Q: The target is a VanZ-like domain-containing protein from Nitrospirota: METAGFTTNATSLHHVWRYWAPLIVYAGVIFYLSSQSHPEEQLPDFMFKQLSDKVLHFVEYAILAVLAYRALRWAAGPAAASRAVTLAIVAASAYGITDEIHQSFVPLREVSVVDWIADTFGAAIGAVGWSQITTR

The starting design is a 92-residue minibinder: SFIQEYLPGMPPPKNKKEKEEYRKLLILQLAYVERSMTHVKFKILILEWTADLDGPDTLLAKINYFLADIEEKILPILEKMREEIKEEIKEV

Structure prediction before any mutation:
Amino acid sequence: METAGFTTNATSLHHVWRYWAPLIVYAGVIFYLSSQSHPEEQLPDFMFKQLSDKVLHFVEYAILAVLAYRALRWAAGPAAASRAVTLAIVAASAYGITDEIHQSFVPLREVSVVDWIADTFGAAIGAVGWSQITTR
Amino acid sequence: SFIQEYLPGMPPPKNKKEKEEYRKLLILQLAYVERSMTHVKFKILILEWTADLDGPDTLLAKINYFLADIEEKILPILEKMREEIKEEIKEV
Repeated sequence: METAGFTTNATSLHHVWRYWAPLIVYAGVIFYLSSQSHPEEQLPDFMFKQLSDKVLHFVEYAILAVLAYRALRWAAGPAAASRAVTLAIVAASAYGITDEIHQSFVPLREVSVVDWIADTFGAAIGAVGWSQITTR
Repeated sequence: SFIQEYLPGMPPPKNKKEKEEYRKLLILQLAYVERSMTHVKFKILILEWTADLDGPDTLLAKINYFLADIEEKILPILEKMREEIKEEIKEV
């Protein structure tokens, strides 16, 4: 049982780099992009601009949730693996909340509950969709 | 026209004051397009990186390469928008 489920420290480090590194890097990418000033948010809302922003949030957090699911499913142990979809959605949605809080300190950025809602829907679609594909 | 394509609902500027406000609007739209291009580039990188890590012949990697390919097709559209905004700024 234990001999079948886990590998040596060197193999474990390989799995950490394979699963956790992409997640951490992409979370850092989200933070980096969120740190940039968004002077266009001072413009009147145009339907085209607002729709585009929501799509970007959805896709961004769908990818984040897929990366989190990969790490939780394969690199975080059996308790996390059994709950990987739920944990990935919660982690990505919580990251979205922290990102909105961070934006309140960035000049010319606006904080938006609607953006967080898009983040959470994106995370849910990403994690659920990926889990369906990976479990067959 | 440019306004109909990228700024629907905005009336064309009629005088020098309105043209200056229009120019400021274009500069802000340019910033939006350039940030969007940066995001697309990072999405492509992360998708291809994870596909390489999963092994290029796996179903999961093929899905990520397909998604990256879609993002790569968006990038020229954004590049065209950026250049058209830059030219419109010069015309104002």

How does it sit?

A: Mainly along its second helix. At one end, binder Tyr32 and Arg35 make polar contacts with target His38, Glu40, Ser52 and Asp53. Further along, binder Phe42, Ile46 and Trp49 cover a target helix from Ala21 to Val29. The binder's third helix rests against target Trp130 and Ile133. All structures and outcomes here are a model's predictions, plausible but unconfirmed by measurement.

Q: In the first round, does the binder substitution L59I favor or disfavor complex formation?

A: It is predicted to favor it, so this becomes the working design. Leucine lies against target Ile133 while isoleucine only grazes it, which leaves the gain unexplained.

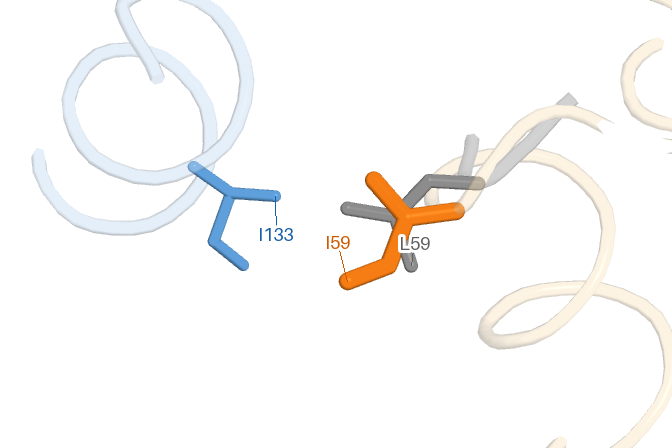
L59I beside target Ile133, with the old side chain gray, the new one orange and the target blue. Throughout, dashed lines are the polar contacts of just the one model drawn; the description keeps to bonds found in a majority of the models.

Q: Is binding preserved, improved or reduced by L25N, L28W, W49M and L53W together?

A: Greatly reduced, in the prediction, with no reliable placement of the binder. Binder Leu28 normally contacts target Pro39, Gln42 and Leu43, and binder Trp49 spans target Trp17, Ala21, Pro22 and Val25. Disturbing both patches may be costly, but no single substitution can be blamed.

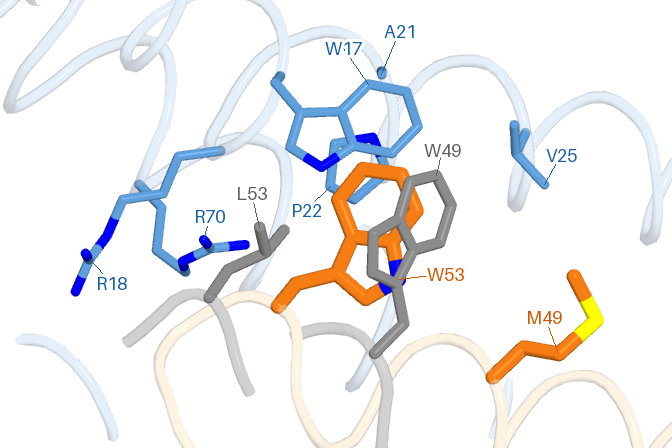
L53W and W49M near target Trp17, Arg18, Pro22 and Val25.

Q: True or false: relative to the working design, L53F would favor binding.

A: False; predicted binding weakens. Like leucine, phenylalanine lies against target Trp17 and Arg18, and it adds a backbone hydrogen bond to Arg18. Binder His39 also gains a hydrogen bond to target Tyr26, so the contacts don't account for the decline.

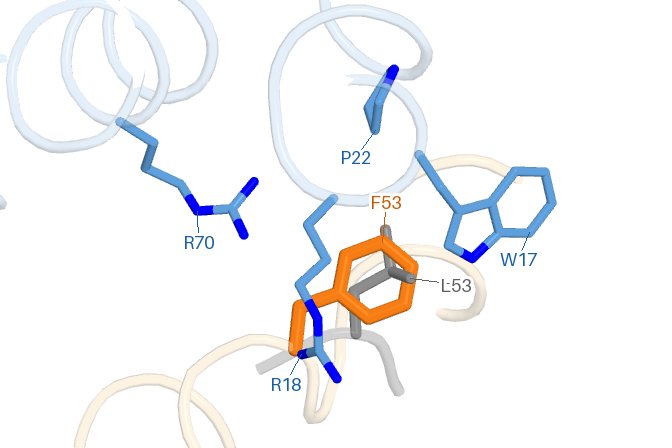
L53F among target Trp17, Arg18, Pro22 and Arg70.

Q: Is complex formation favored or disfavored by L25F?

A: Disfavored, the model suggests, and the pose becomes uncertain. Binder Leu25, on the second helix, only brushes target loop residues Leu43 and Pro44, offering little explanation.

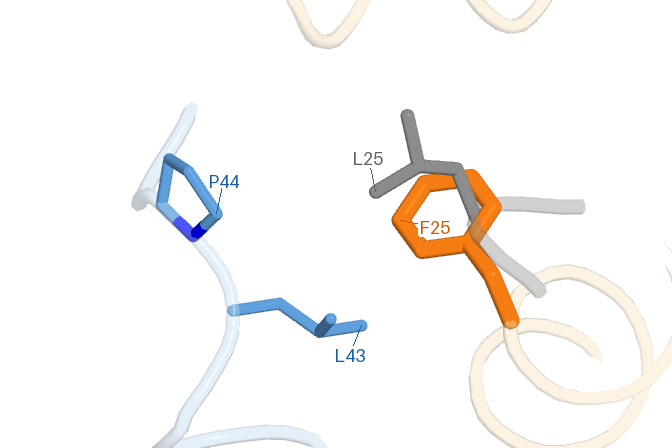
L25F beside target Leu43 and Pro44.

Q: Does F42E preserve, improve or reduce binding?

A: It reduces predicted binding and leaves no dependable pose. Binder Phe42 rests on target Val29, a nonpolar surface that probably cannot compensate for stripping water from a carboxylate.

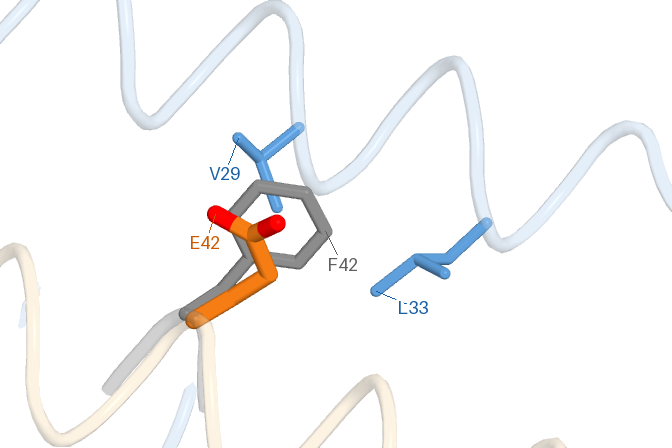
F42E facing target Val29 and Leu33.

Q: True or false: F42I would favor binding.

A: False; binding is expected to weaken, again without a clear pose. Isoleucine is still hydrophobic, so the patch at target Val29 may need phenylalanine's reach or flat face too.

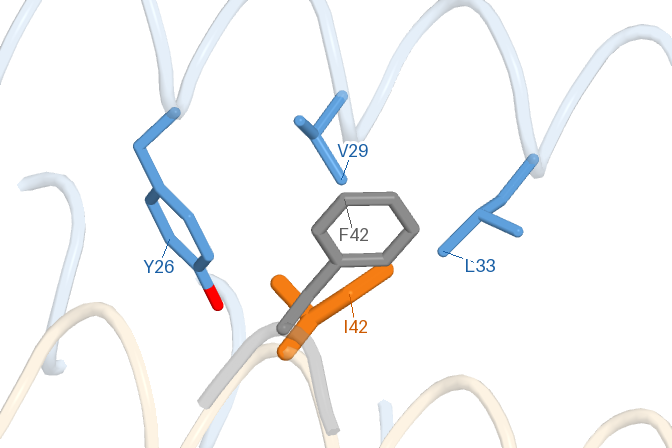
F42I near target Tyr26, Val29 and Leu33.

Q: Does L25K favor or disfavor the complex?

A: It disfavors the modelled complex, whose arrangement becomes unclear. A charged side chain replaces leucine's light, nonpolar contact with target Leu43 and Pro44, though charge cannot explain why phenylalanine also loses.

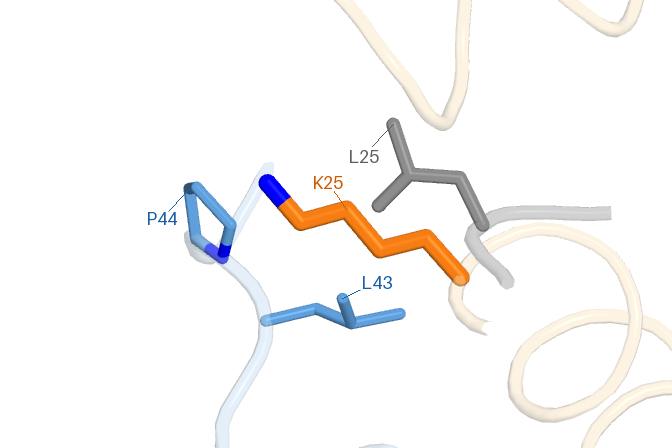
L25K next to target Leu43 and Pro44.

Q: How does binding fare with L25I, A31Y, Y32H and R35S?

A: It is predicted to fall sharply, with no trustworthy pose. In the working design, Tyr32 hydrogen-bonds to target Ser52, while binder Arg35 hydrogen-bonds to target His38 and forms a salt bridge with target Glu40. Shorter replacements may not reach these partners, though the four effects cannot be separated.

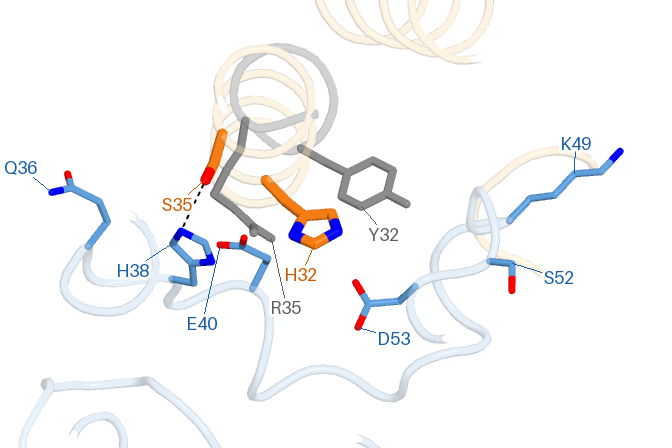
Y32H and R35S near target His38, Glu40, Ser52 and Asp53.

Q: True or false: L25A would favor binding.

A: False; computed binding drops, and the binder's position is unresolved. Trimming the side chain beside target Leu43 and Pro44 is unfavorable, just as enlarging it is.

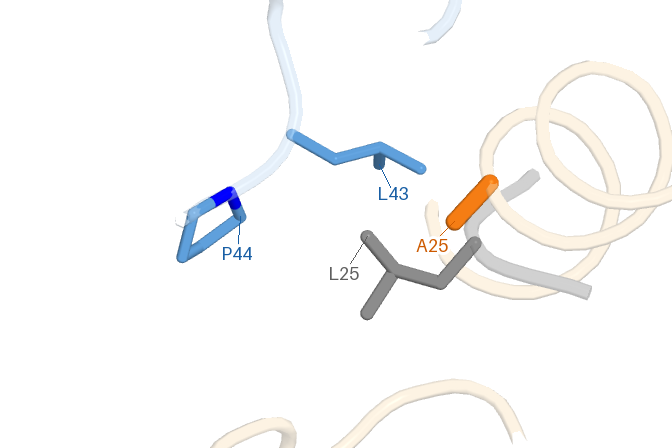
L25A opposite target Leu43 and Pro44.

Q: Is the complex favored or disfavored with L25E?

A: Disfavored in the prediction, with no settled pose. Aromatic, small, positive and negative replacements all lose to leucine. Its size and nonpolar shape may suit the target loop, although such faint contact hardly explains this sensitivity.

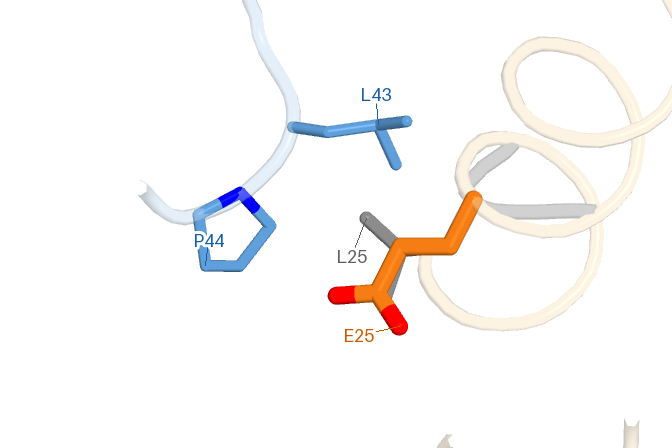
L25E laid onto the earlier design's pose, beside target Leu43 and Pro44.

Q: Is binding preserved, improved or reduced following Q29E?

A: Reduced, according to the model, which cannot place the binder reliably. Binder Gln29 only skims target Leu43. Glutamate is about the same size, so its charge is the likely difficulty.

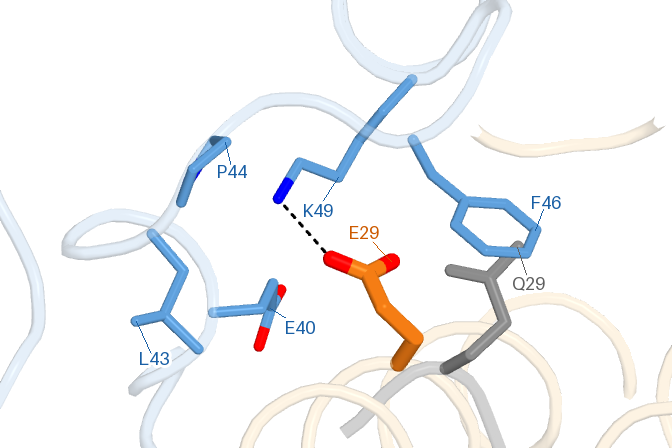
Q29E near target Glu40, Leu43, Phe46 and Lys49.

Q: True or false: combining A31I, L53V, I59W and I63H would favor binding.

A: False; predicted binding declines, and the pose is doubtful. Of the replaced residues, only binder Leu53 makes substantial contact, with target Trp17 and Arg18. Valine may fall short of them, but any of the four could contribute.

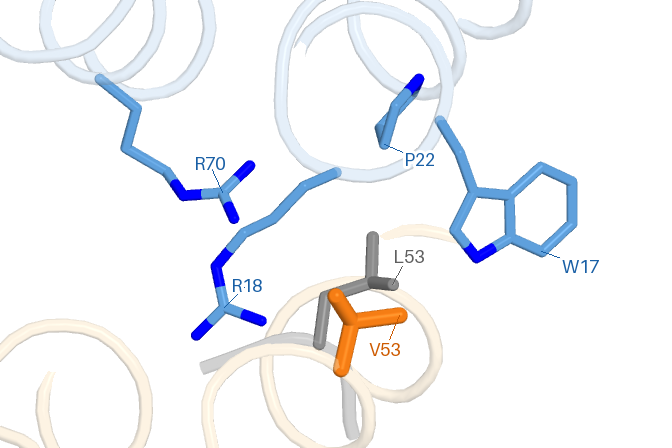
L53V near target Trp17, Arg18 and Pro22.

Q: Does L60D favor or disfavor complex formation?

A: It strongly favors it in the prediction and joins the working design. On the third helix, leucine contacts target Trp130, Ile133 and Thr134. Aspartate keeps Trp130 and Thr134, and binder Ile59 now meets target Thr134 as well. Nearby target arginines might welcome a negative charge, but these contacts alone don't explain so large a gain.

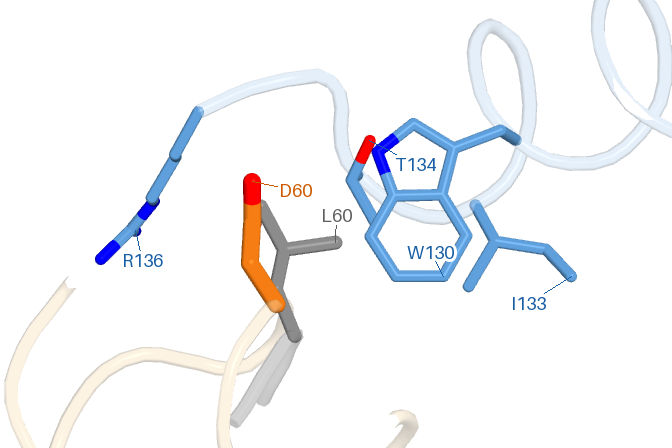
L60D beside target Trp130, Ile133, Thr134 and Arg136.

Q: What happens to binding with L7F, K43Q, I59M and E71Y?

A: It is expected to weaken greatly. Binder Gln43 retains lysine's contact with target Ile63 and adds a hydrogen bond to target Tyr26, while the other three touch the target lightly at most. Elsewhere, binder Thr50 loses target Leu67 and binder Leu53 loses target Pro22, which may outweigh the new bond.

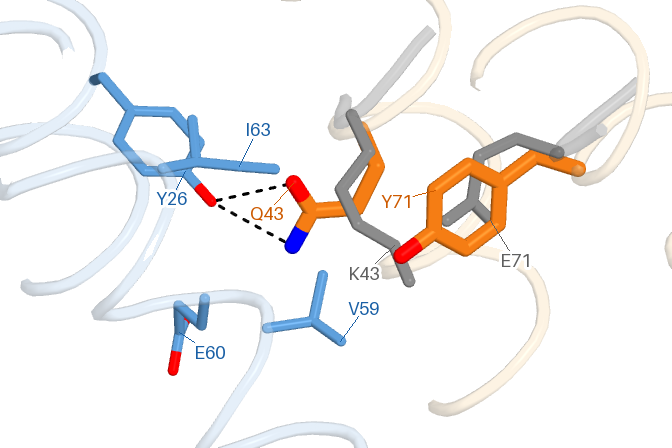
K43Q and E71Y with target Tyr26, Val59, Glu60 and Ile63.

Q: True or false: Y32F, F42V, D54H and I63M together would favor binding.

A: False; modelled binding is far weaker, with no credible pose. Y32F removes the hydroxyl available to bond with target Ser52, F42V shrinks the side chain covering target Val29 and Leu33, and D54H removes the charge paired with target Arg18 and Arg70. Each loss could matter.

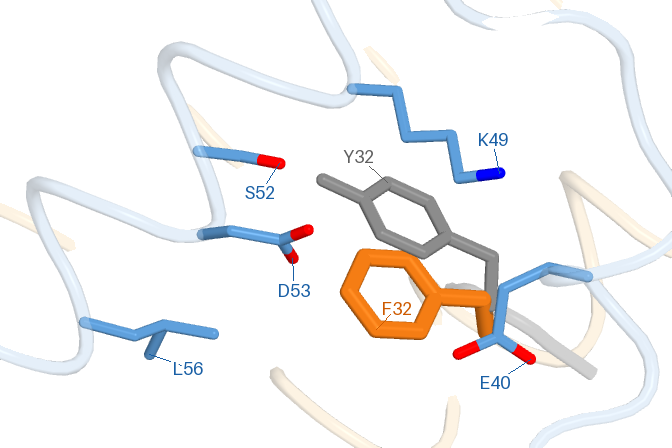
Y32F among target Glu40, Lys49, Ser52 and Asp53.

Q: Is complex formation favored or disfavored by K43F?

A: Heavily disfavored, the model indicates. Lysine contacts target Ile63, and phenylalanine reaches target Val66 too, but the binder shifts. Despite new contacts with target Phe48, binder Tyr32 and Arg35 lose their hydrogen bonds to target Ser52 and His38, plausibly a poor exchange.

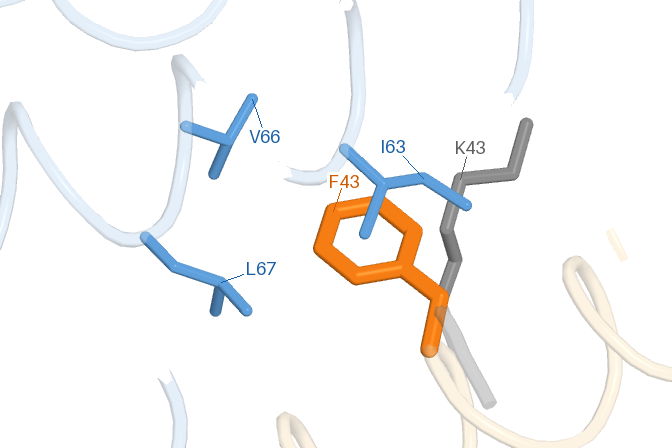
K43F near target Ile63, Val66 and Leu67, with the old binder laid onto the new pose.

Q: Do K43F, I59L, N64F and E71F together preserve, improve or reduce binding?

A: They improve predicted binding, and all are carried forward. Binder Phe43 now nestles among target Leu56, Val59, Glu60 and Ile63. Binder Phe64 extends asparagine's contact with target Trp130 to Val66 and Arg70, binder Phe71 presses on target Val59 where glutamate only grazes it, and binder Leu59 keeps target Thr134. Since K43F alone loses, the accompanying substitutions may help seat its ring, though none can be credited individually.

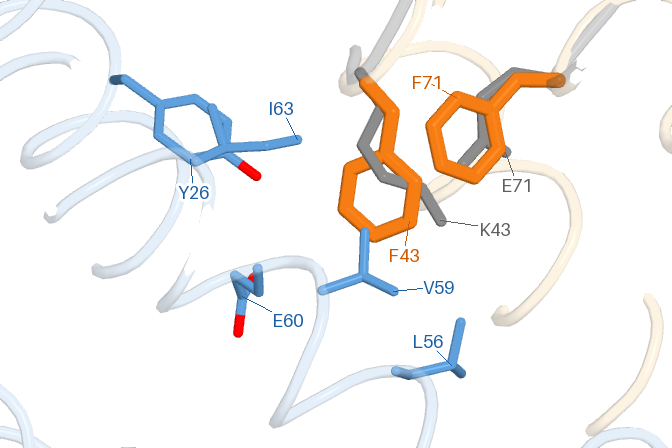
K43F and E71F against target Leu56, Val59, Glu60 and Ile63.

Q: True or false: T50W would favor binding.

A: False; predicted binding falls steeply and no clear pose emerges. Binder Thr50 fits against target Pro22 and Leu67, where there is probably too little room for tryptophan.

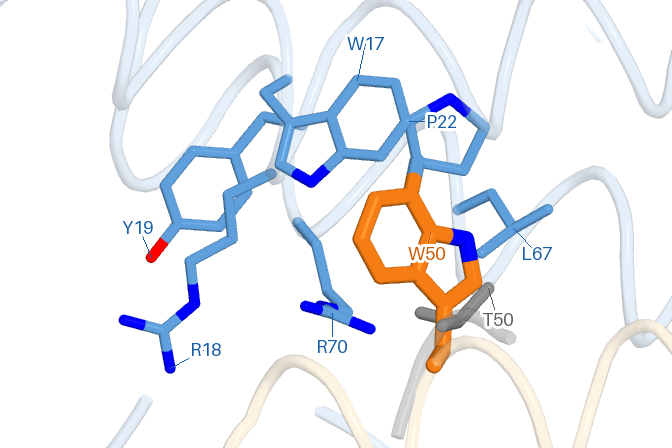
T50W among target Trp17, Pro22, Leu67 and Arg70.

Q: Which design is best overall?

A: The one from round 17, predicted to bind far better than the start. With leucine restored at position 59, it differs by K43F, L60D, N64F and E71F: SFIQEYLPGMPPPKNKKEKEEYRKLLILQLAYVERSMTHVKFFILILEWTADLDGPDTLDAKIFYFLADIFEKILPILEKMREEIKEEIKEV

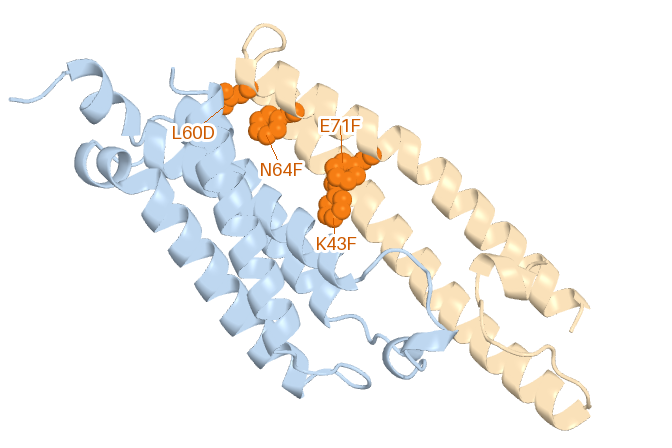
The final complex, with the target pale blue, the binder pale orange and side chains that differ from the start as orange spheres.

Q: What does this target want from a binder?

A: The predictions favor a hydrophobic middle with polar contacts at both ends. In the confidently modelled final interface, binder Phe42 and Trp49 cover the target helix from Trp17 to Leu33, while binder Phe43, Phe64 and Phe71, favored as a group, cover the target helix from Leu56 to Arg70.

At one end, binder Tyr32 hydrogen-bonds to the target backbone, and binder Arg35 pairs with target Glu40 and Asp53. The other end suits acidic side chains: binder Asp54 pairs with target Arg18 and Arg70, and binder Asp60 pairs with target Arg70 and hydrogen-bonds to target Trp130.

The predictions also favor keeping binder Leu25, Gln29 and Leu53. They argue against a charged or smaller residue at binder position 42, tryptophan's bulk at 50, and introducing Phe43 on its own.